Researcher: This site on the tail assembly chaperone mixes a strand edge, aromatic side chains and acidic patches. How does a minibinder cover the greasy parts while satisfying polar groups that would otherwise bond to water?

Target: MNQPMAIDELVSVAQAEAMGELDAPMMAIVLSSEQSYDLPINSLETDADKARWGLILRAAREHVEADAVAVLYPAWTTIRNKKPAKADTGSEPARAVEESDDEPVRGEDPAEPIDTLFVQLHTRDRIYWRGFEQIRDPKHQRIIGFRRIKALSTEYGRDEAPSVTSWLNTLFEPLPDEGQETEVDMELADLLDEPEVSAALYPRQLRALH

Starting binder: MSWPERSFAETRRRQTAVTVLLRGANGNLIEVEIYPYPRSGLTREEAWARFRERRRRRRSRRGFRRFR

Structure prediction before any mutation:
């Protein structure tokens, strides 16, 4: 029996993939009891991209009966406290974000963006998050290190996250029964035509009508 | 001007953040806005090419499973 990859091992994999790169790769890892399946992600830029990849990963999870799905991706991240009347933190005001096209909102401190590597592991029962600031060489801007972001290092039960809106929240739900998702089926078929993916994930069973 | 700051401004203009509310250890609410930054519209072929290149480099340093 293959055990699910521990979140710490997944973090090591993600950081190794990012080390030395200008851009950390976006990828998913689908983990069955028999093996892991690595899927490069081409884009999470739009809501449509996120929805598409959510469906692809949900289909992959169902097809190989995966125990877990991990997603690794870089992002810009802002973090703000939402209870300002009770803040106990000392002393210095937050630094303003420099020269944004956005107008500042009166009475709020702008959050400084963090160049972040996310590692997210989804199991049937729990969701694990780890976030790291990516440290870059000042001259060449390649990733040379990471600093853990404690606020982004968390976990919760799948049913305990009403405050989490994630394109992967339905990852362990069955696929919809309708064949009306022809655009998704075409994108999935193109992805599955890659020899490594089609041999491992979808050996001809995605023609669901038969 | 640094790579991250230039990229953030362009990234924010092009997408809506994924917004997550988390509860911190002290019970305070933390709002996290997440903007996955693109590899600027890589095609599936380009993403696979970069993935294969990285696997090839890792394979030359440590044993690695084979493609079928």
């Amino acid at each position: 029996m293959n055990q699910p990859m521990a979140i710490d091992e997944l973090v090591s994999v993600a950081q190794a993939e990012a080390m030395g790169e200008l851009d950390a790769p976006m990828m998913a890892i689908v983990l069955s009891s028999e093996q892991s399946y690595d899927l490069p992600i081409n884009s999470l830029e739009t809501d449509a991209d996120k929805a598409r990849w959510g469906l692809i990963l949900r289909a992959a999870r169902e097809h190989v009966e995966a125990d877990a799905v991990a997603v690794l991706y870089p992002a810009w991240t802002t973090i703000r406290n939402k209870k300002p009347a009770k803040a106990d933190t000392g002393s210095e005001p937050a630094r303003a974000v420099e020269e944004s096209d956005d107008e500042p909102v009166r009475g709020e401190d702008p959050a400084e963006p963090i160049d972040t590597l996310f590692v997210q592991l989804h199991t049937r029962d729990r969701i694990y998050w780890r976030g790291f600031e990516q440290i870059r060489d000042p001259k060449h801007q390649r990733i040379i290190g990471f600093r853990r972001i404690k606020a982004l290092s968390t976990e919760y039960g799948r049913d305990e996250a009403p405050s989490v809106t994630s394109w992967l929240n339905t990852l362990f739900e069955p696929l919809p029964d309708e064949g009306q998702e022809t655009e998704v089926d075409m994108e999935l078929a193109d992805l599955l035509d890659e020899p490594e993916v089609s041999a491992a994930l979808y050996p001809r069973q995605l023609r669901a009508l038969h | 001007m640094s790579w991250p700051e230039r990229s953030f401004a362009e990234t924010r203009r092009r997408q809506t953040a994924v917004t997550v509310l988390l509860r911190g250890a002290n019970g305070n609410l933390i709002e996290v806005e997440i903007y996955p930054y693109p590899r600027s519209g890589l095609t599936r072929e380009e993403a696979w090419a970069r993935f294969r290149e990285r696997r090839r480099r890792r394979r030359s340093r440590r044993g690695f499973r084979r493609f079928r």

Modeller: Its second strand pairs with the target's, flanked by helices against target W76 and P40. All structures and binding changes here are computed, not measured.

Researcher: I can only afford variants that improve binding. Does Q15H/I34V qualify?

Modeller: It doesn't; predicted binding goes down. Loop residue 15 still meets target E45, while the shorter valine on the pairing strand trades target W129 for Y73. Poorer aromatic packing may be responsible, though neither swap is isolated.

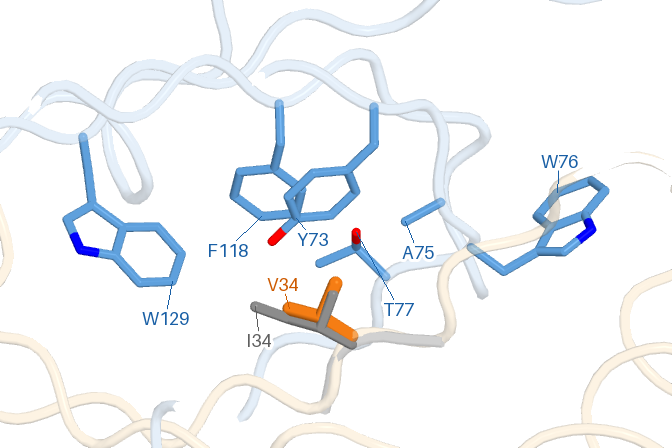
I34V near target Y73, F118 and W129, with the old side chain gray, the new orange and target residues blue. Dashes in these pictures mark polar contacts in a single prediction; the text follows the consensus of the predictions, so the two can differ.

Researcher: Assume P4L/L29M is introduced. Is binding predicted to drop?

Modeller: Yes, it is. Residue 4 in the first helix still touches target W76. Strand residue 29 keeps its backbone bond to target K82 but stops packing against it, so flexible methionine may fit less snugly.

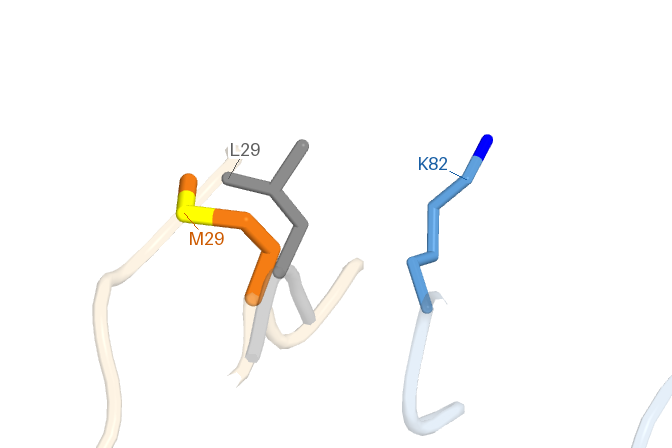
L29M beside target K82.

Researcher: Does I30E/R44Y give better affinity than the baseline?

Modeller: No, modelled affinity is about equal. Strand residue 30 settles against target I79, and tyrosine in the second helix adds target W53. Losing binder E31's salt bridge to target R80 may offset that.

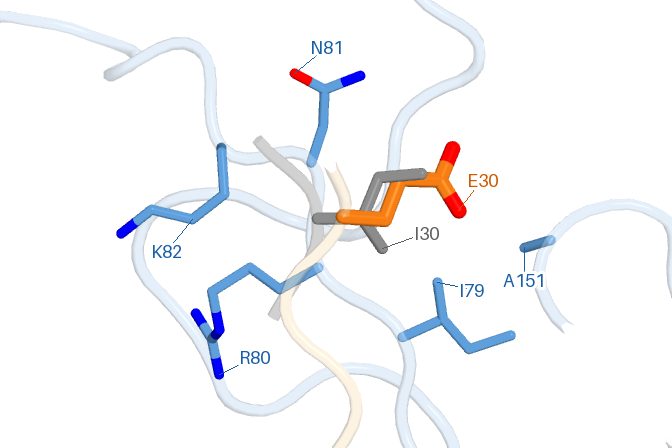
I30E near target I79 and R80.

Researcher: F8L/R12L: keep or toss?

Modeller: Toss; predicted binding worsens. In the first helix, residue 8 retains target W76 and P113, and residue 12 has no lasting contact before or after. The binder shifts and its W3 leaves target R136, but the local contacts don't explain why.

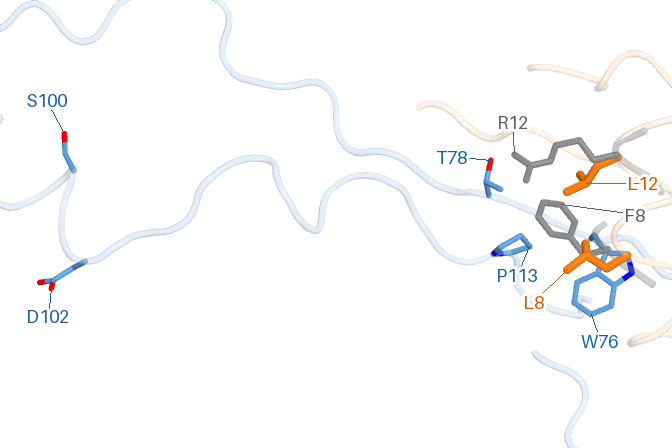
F8L/R12L with target W76 and P113.

Researcher: Would F8H/R55Q hold the target more firmly?

Modeller: No, about as firmly, by prediction. Histidine preserves packing with target W76 and P113. The binder shifts, and glutamine in the second helix gives up the salt bridge to target D38, suggesting that bridge is dispensable here.

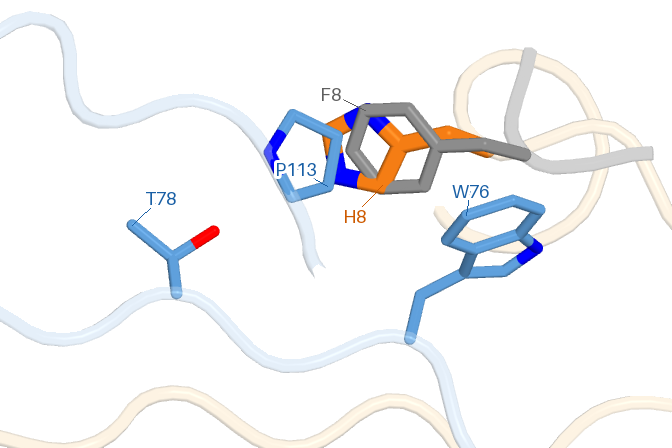
F8H beside target W76 and P113.

Researcher: Does F8L/R12A earn a place in my budget?

Modeller: It doesn't; computed binding is flat. Leucine again meets target W76 and P113, and alanine makes no stable contact. Only position 12 differs from F8L/R12L, so that earlier drop seems tied to leucine there, perhaps through the shifted pose.

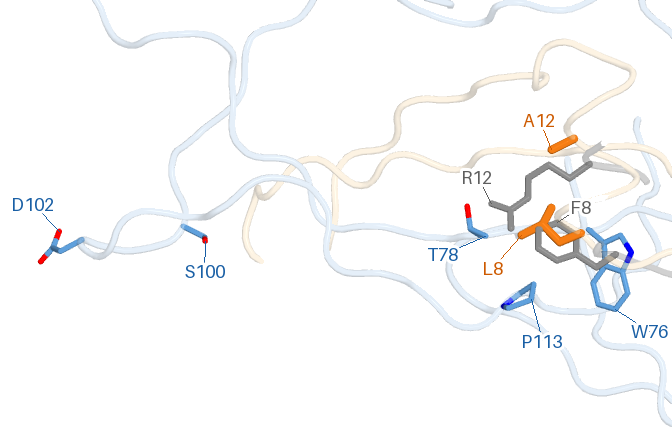
F8L/R12A with target W76 and P113.

Researcher: Suppose F8N/R44K goes in. Should binding fall?

Modeller: Yes, it's predicted to fall. Asparagine keeps residue 8's partners, but lysine only grazes target N42 and loses L191, both of which arginine rested against. That loss may matter, though the whole binder also shifts.

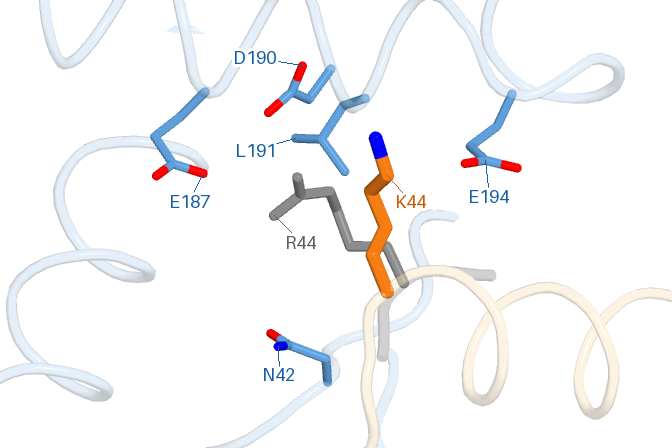
R44K near target N42 and L191.

Researcher: Does I30R/R39L beat the baseline's affinity?

Modeller: No, expected affinity is similar. Residue 30, previously a glancing contact, packs against target I79 and A151 and forms a salt bridge with D102. Loop residue 39 exchanges target D23 and P25 for M26. Extra contacts need not bring a gain.

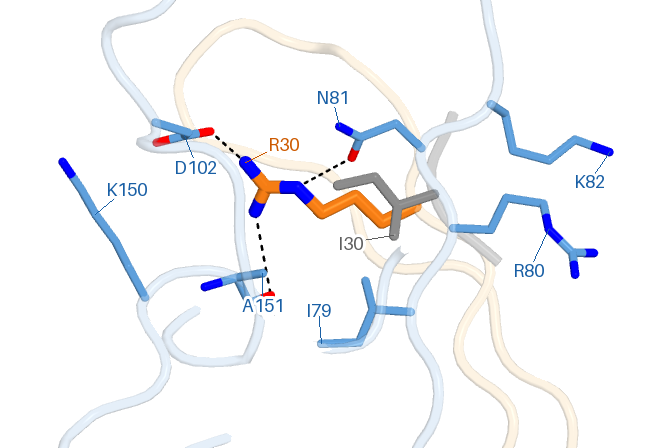
I30R with target I79, D102 and A151.

Researcher: Keep or toss R44L/F51Y?

Modeller: Keep; predicted binding improves, making this the baseline. Leucine lies against target W53 and L191, where arginine met N42 and L191. On the same helix, tyrosine retains packing with target D38 and P40 and adds a hydrogen bond to D38. Either the hydrophobic match or the hydroxyl could be helping.

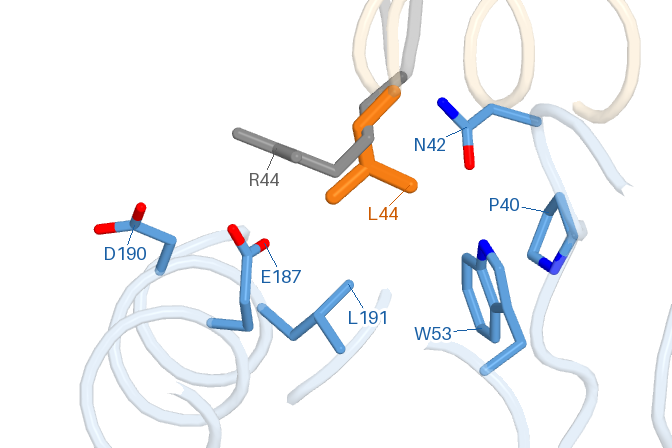
R44L near target N42, W53 and L191.

Researcher: Would adding S7R/P38S tighten the hold?

Modeller: Yes, the modelled hold is firmer, and both swaps carry forward. Serine 7 in the first helix only brushed target W76; arginine packs there and pairs with target D23. Loop residue 38, formerly against target M26 and E45, now hydrogen-bonds to E45. Both plausibly suit the acidic surface.

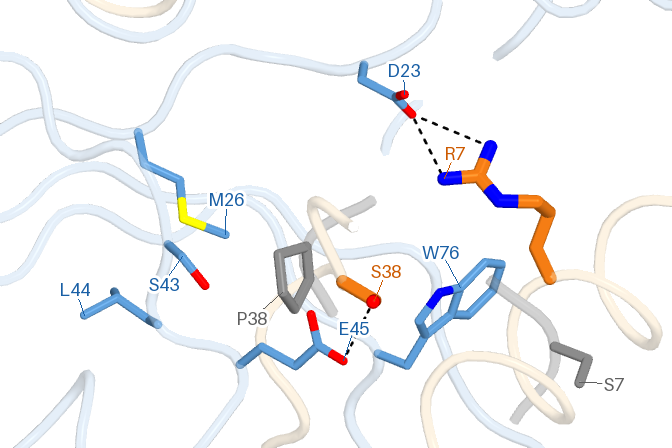
S7R/P38S with target D23, E45 and W76.

Researcher: Is L44Q/R65I worth paying for?

Modeller: No, predicted binding is flat. Glutamine keeps target W53 and bonds to the backbone of target P40 and N42. Residue 65, previously free near the second helix's end, reaches target A6, E9, L10 and L31. Losses elsewhere, including binder R14's bridge to target E45, may cancel these gains.

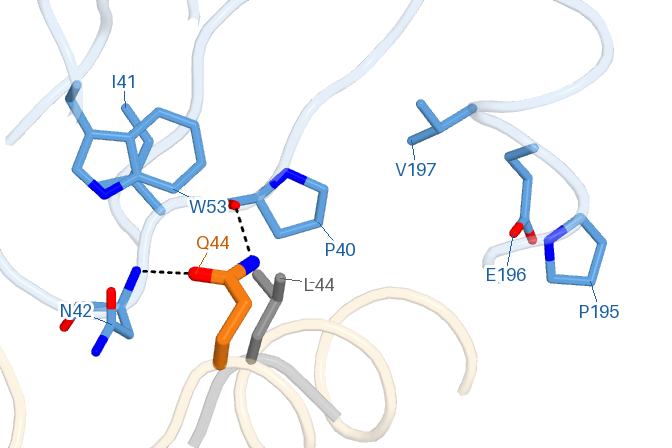
L44Q near target P40, N42 and W53.

Researcher: With Q15T/R39A, is binding predicted to drop?

Modeller: No, it's predicted to rise, and this becomes the baseline. Threonine still touches target E45, while alanine gives up arginine's contacts with target A24 and M26. Binder T16 gains a backbone pairing with target E45, plus contacts with D47 and K50. Either swap might let that loop seat better.

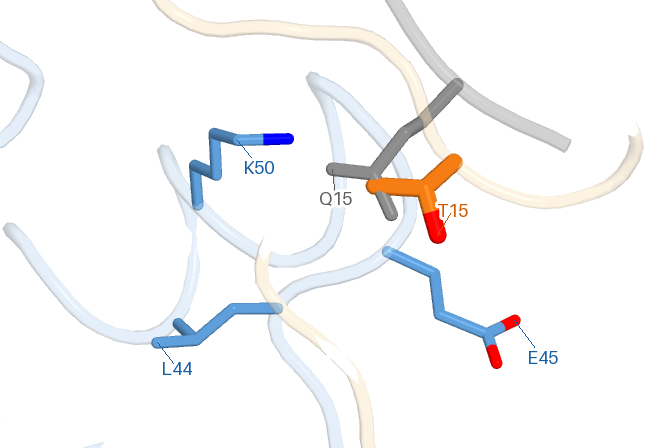
Q15T beside target E45 and K50.

Researcher: Does E33P/Y35W improve affinity over this baseline?

Modeller: No, computed affinity is about equal. Proline lacks an amide hydrogen and loses residue 33's bonds to target T78, bonding to T77 instead. Further along the strand, tryptophan keeps target W76 and adds T77, possibly compensating.

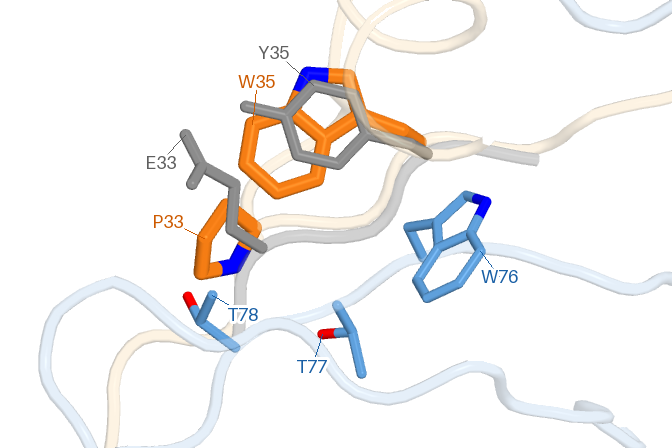
E33P/Y35W along target W76, T77 and T78.

Researcher: L29V/L42Y: keep or toss?

Modeller: Either; predicted binding is unaffected, so the baseline stays. Valine preserves both backbone pairing and packing with target K82. Loop residue 42 still rests on target N42 but loses its backbone hydrogen bond, apparently at little cost.

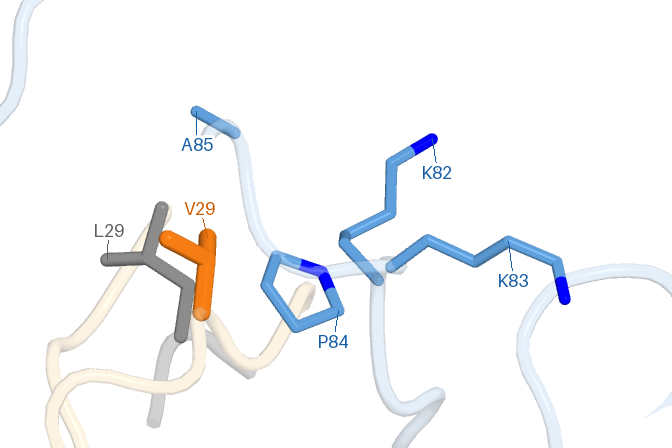
L29V beside target K82.

Researcher: Would F8A/P36K grip more firmly?

Modeller: No, the predicted grip is far weaker. Alanine still contacts target W76 and P113, but lysine loses proline's seat against target L44 and Y73 at the strand's end. The binder shifts, and its residues 14 to 16 lose contacts with target E45. A flexible, charged side chain probably suits that hydrophobic spot poorly, though F8A may contribute.

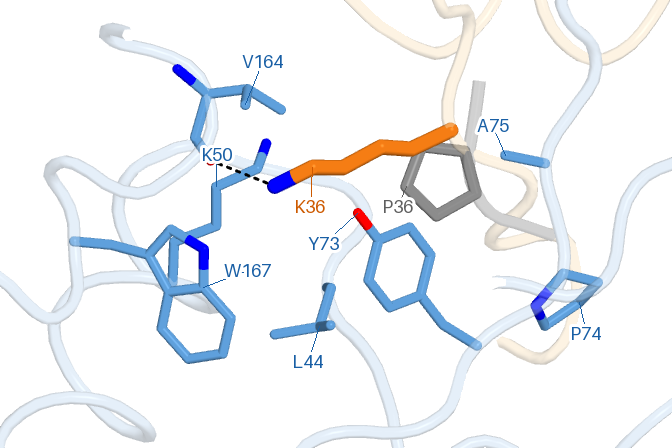
P36K near target L44, Y73 and P74.

Researcher: Does T15S/E31D qualify for my budget?

Modeller: It doesn't; modelled binding stays level. Serine adds a hydrogen bond to target E45's backbone. Aspartate preserves the strand's pairing with target R80 and packing with K82, so little changes.

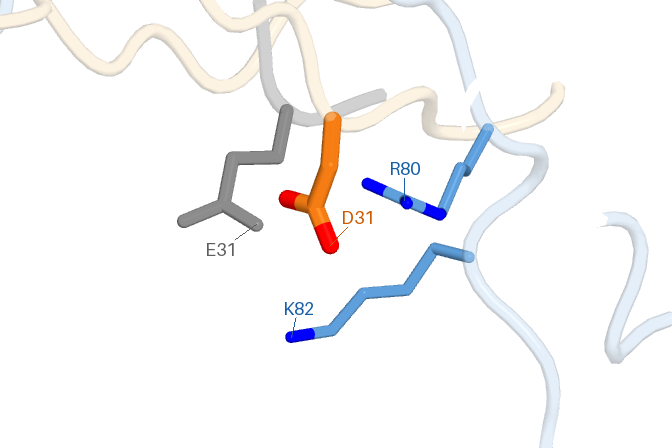
E31D beside target R80 and K82.

Researcher: Which design comes out best?

Modeller: The one carrying S7R/Q15T/P38S/R39A/R44L/F51Y. It is predicted to bind far better than the start, with a confidently modelled interface.

Its sequence: MSWPERRFAETRRRTTAVTVLLRGANGNLIEVEIYPYSASGLTLEEAWARYRERRRRRRSRRGFRRFR

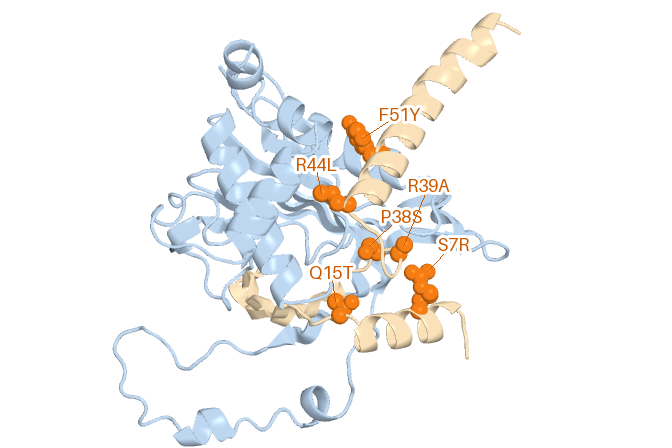
The final complex, with target pale blue, binder pale orange and changed side chains as orange spheres.

Researcher: So what does this target want?

Modeller: The predictions favor backbone pairing from binder residues 29 to 37 along target K82 to P74. Binder I34 and P36 supply hydrophobic packing, while Y37 hydrogen-bonds to target D115, Q134 and R136.

Around that core, they favor binder arginine at 7 near target D23 and W76, small loop residues at 15, 38 and 39, leucine at 44 against target W53 and L191, and tyrosine at 51 for target D38. Binder position 8 tolerates histidine or leucine in some pairings.

They argue most strongly against F8A/P36K, and also against variants with valine at 34, methionine at 29, leucine at 12 or lysine at 44. Since the swaps come in pairs, these individual preferences remain inferences.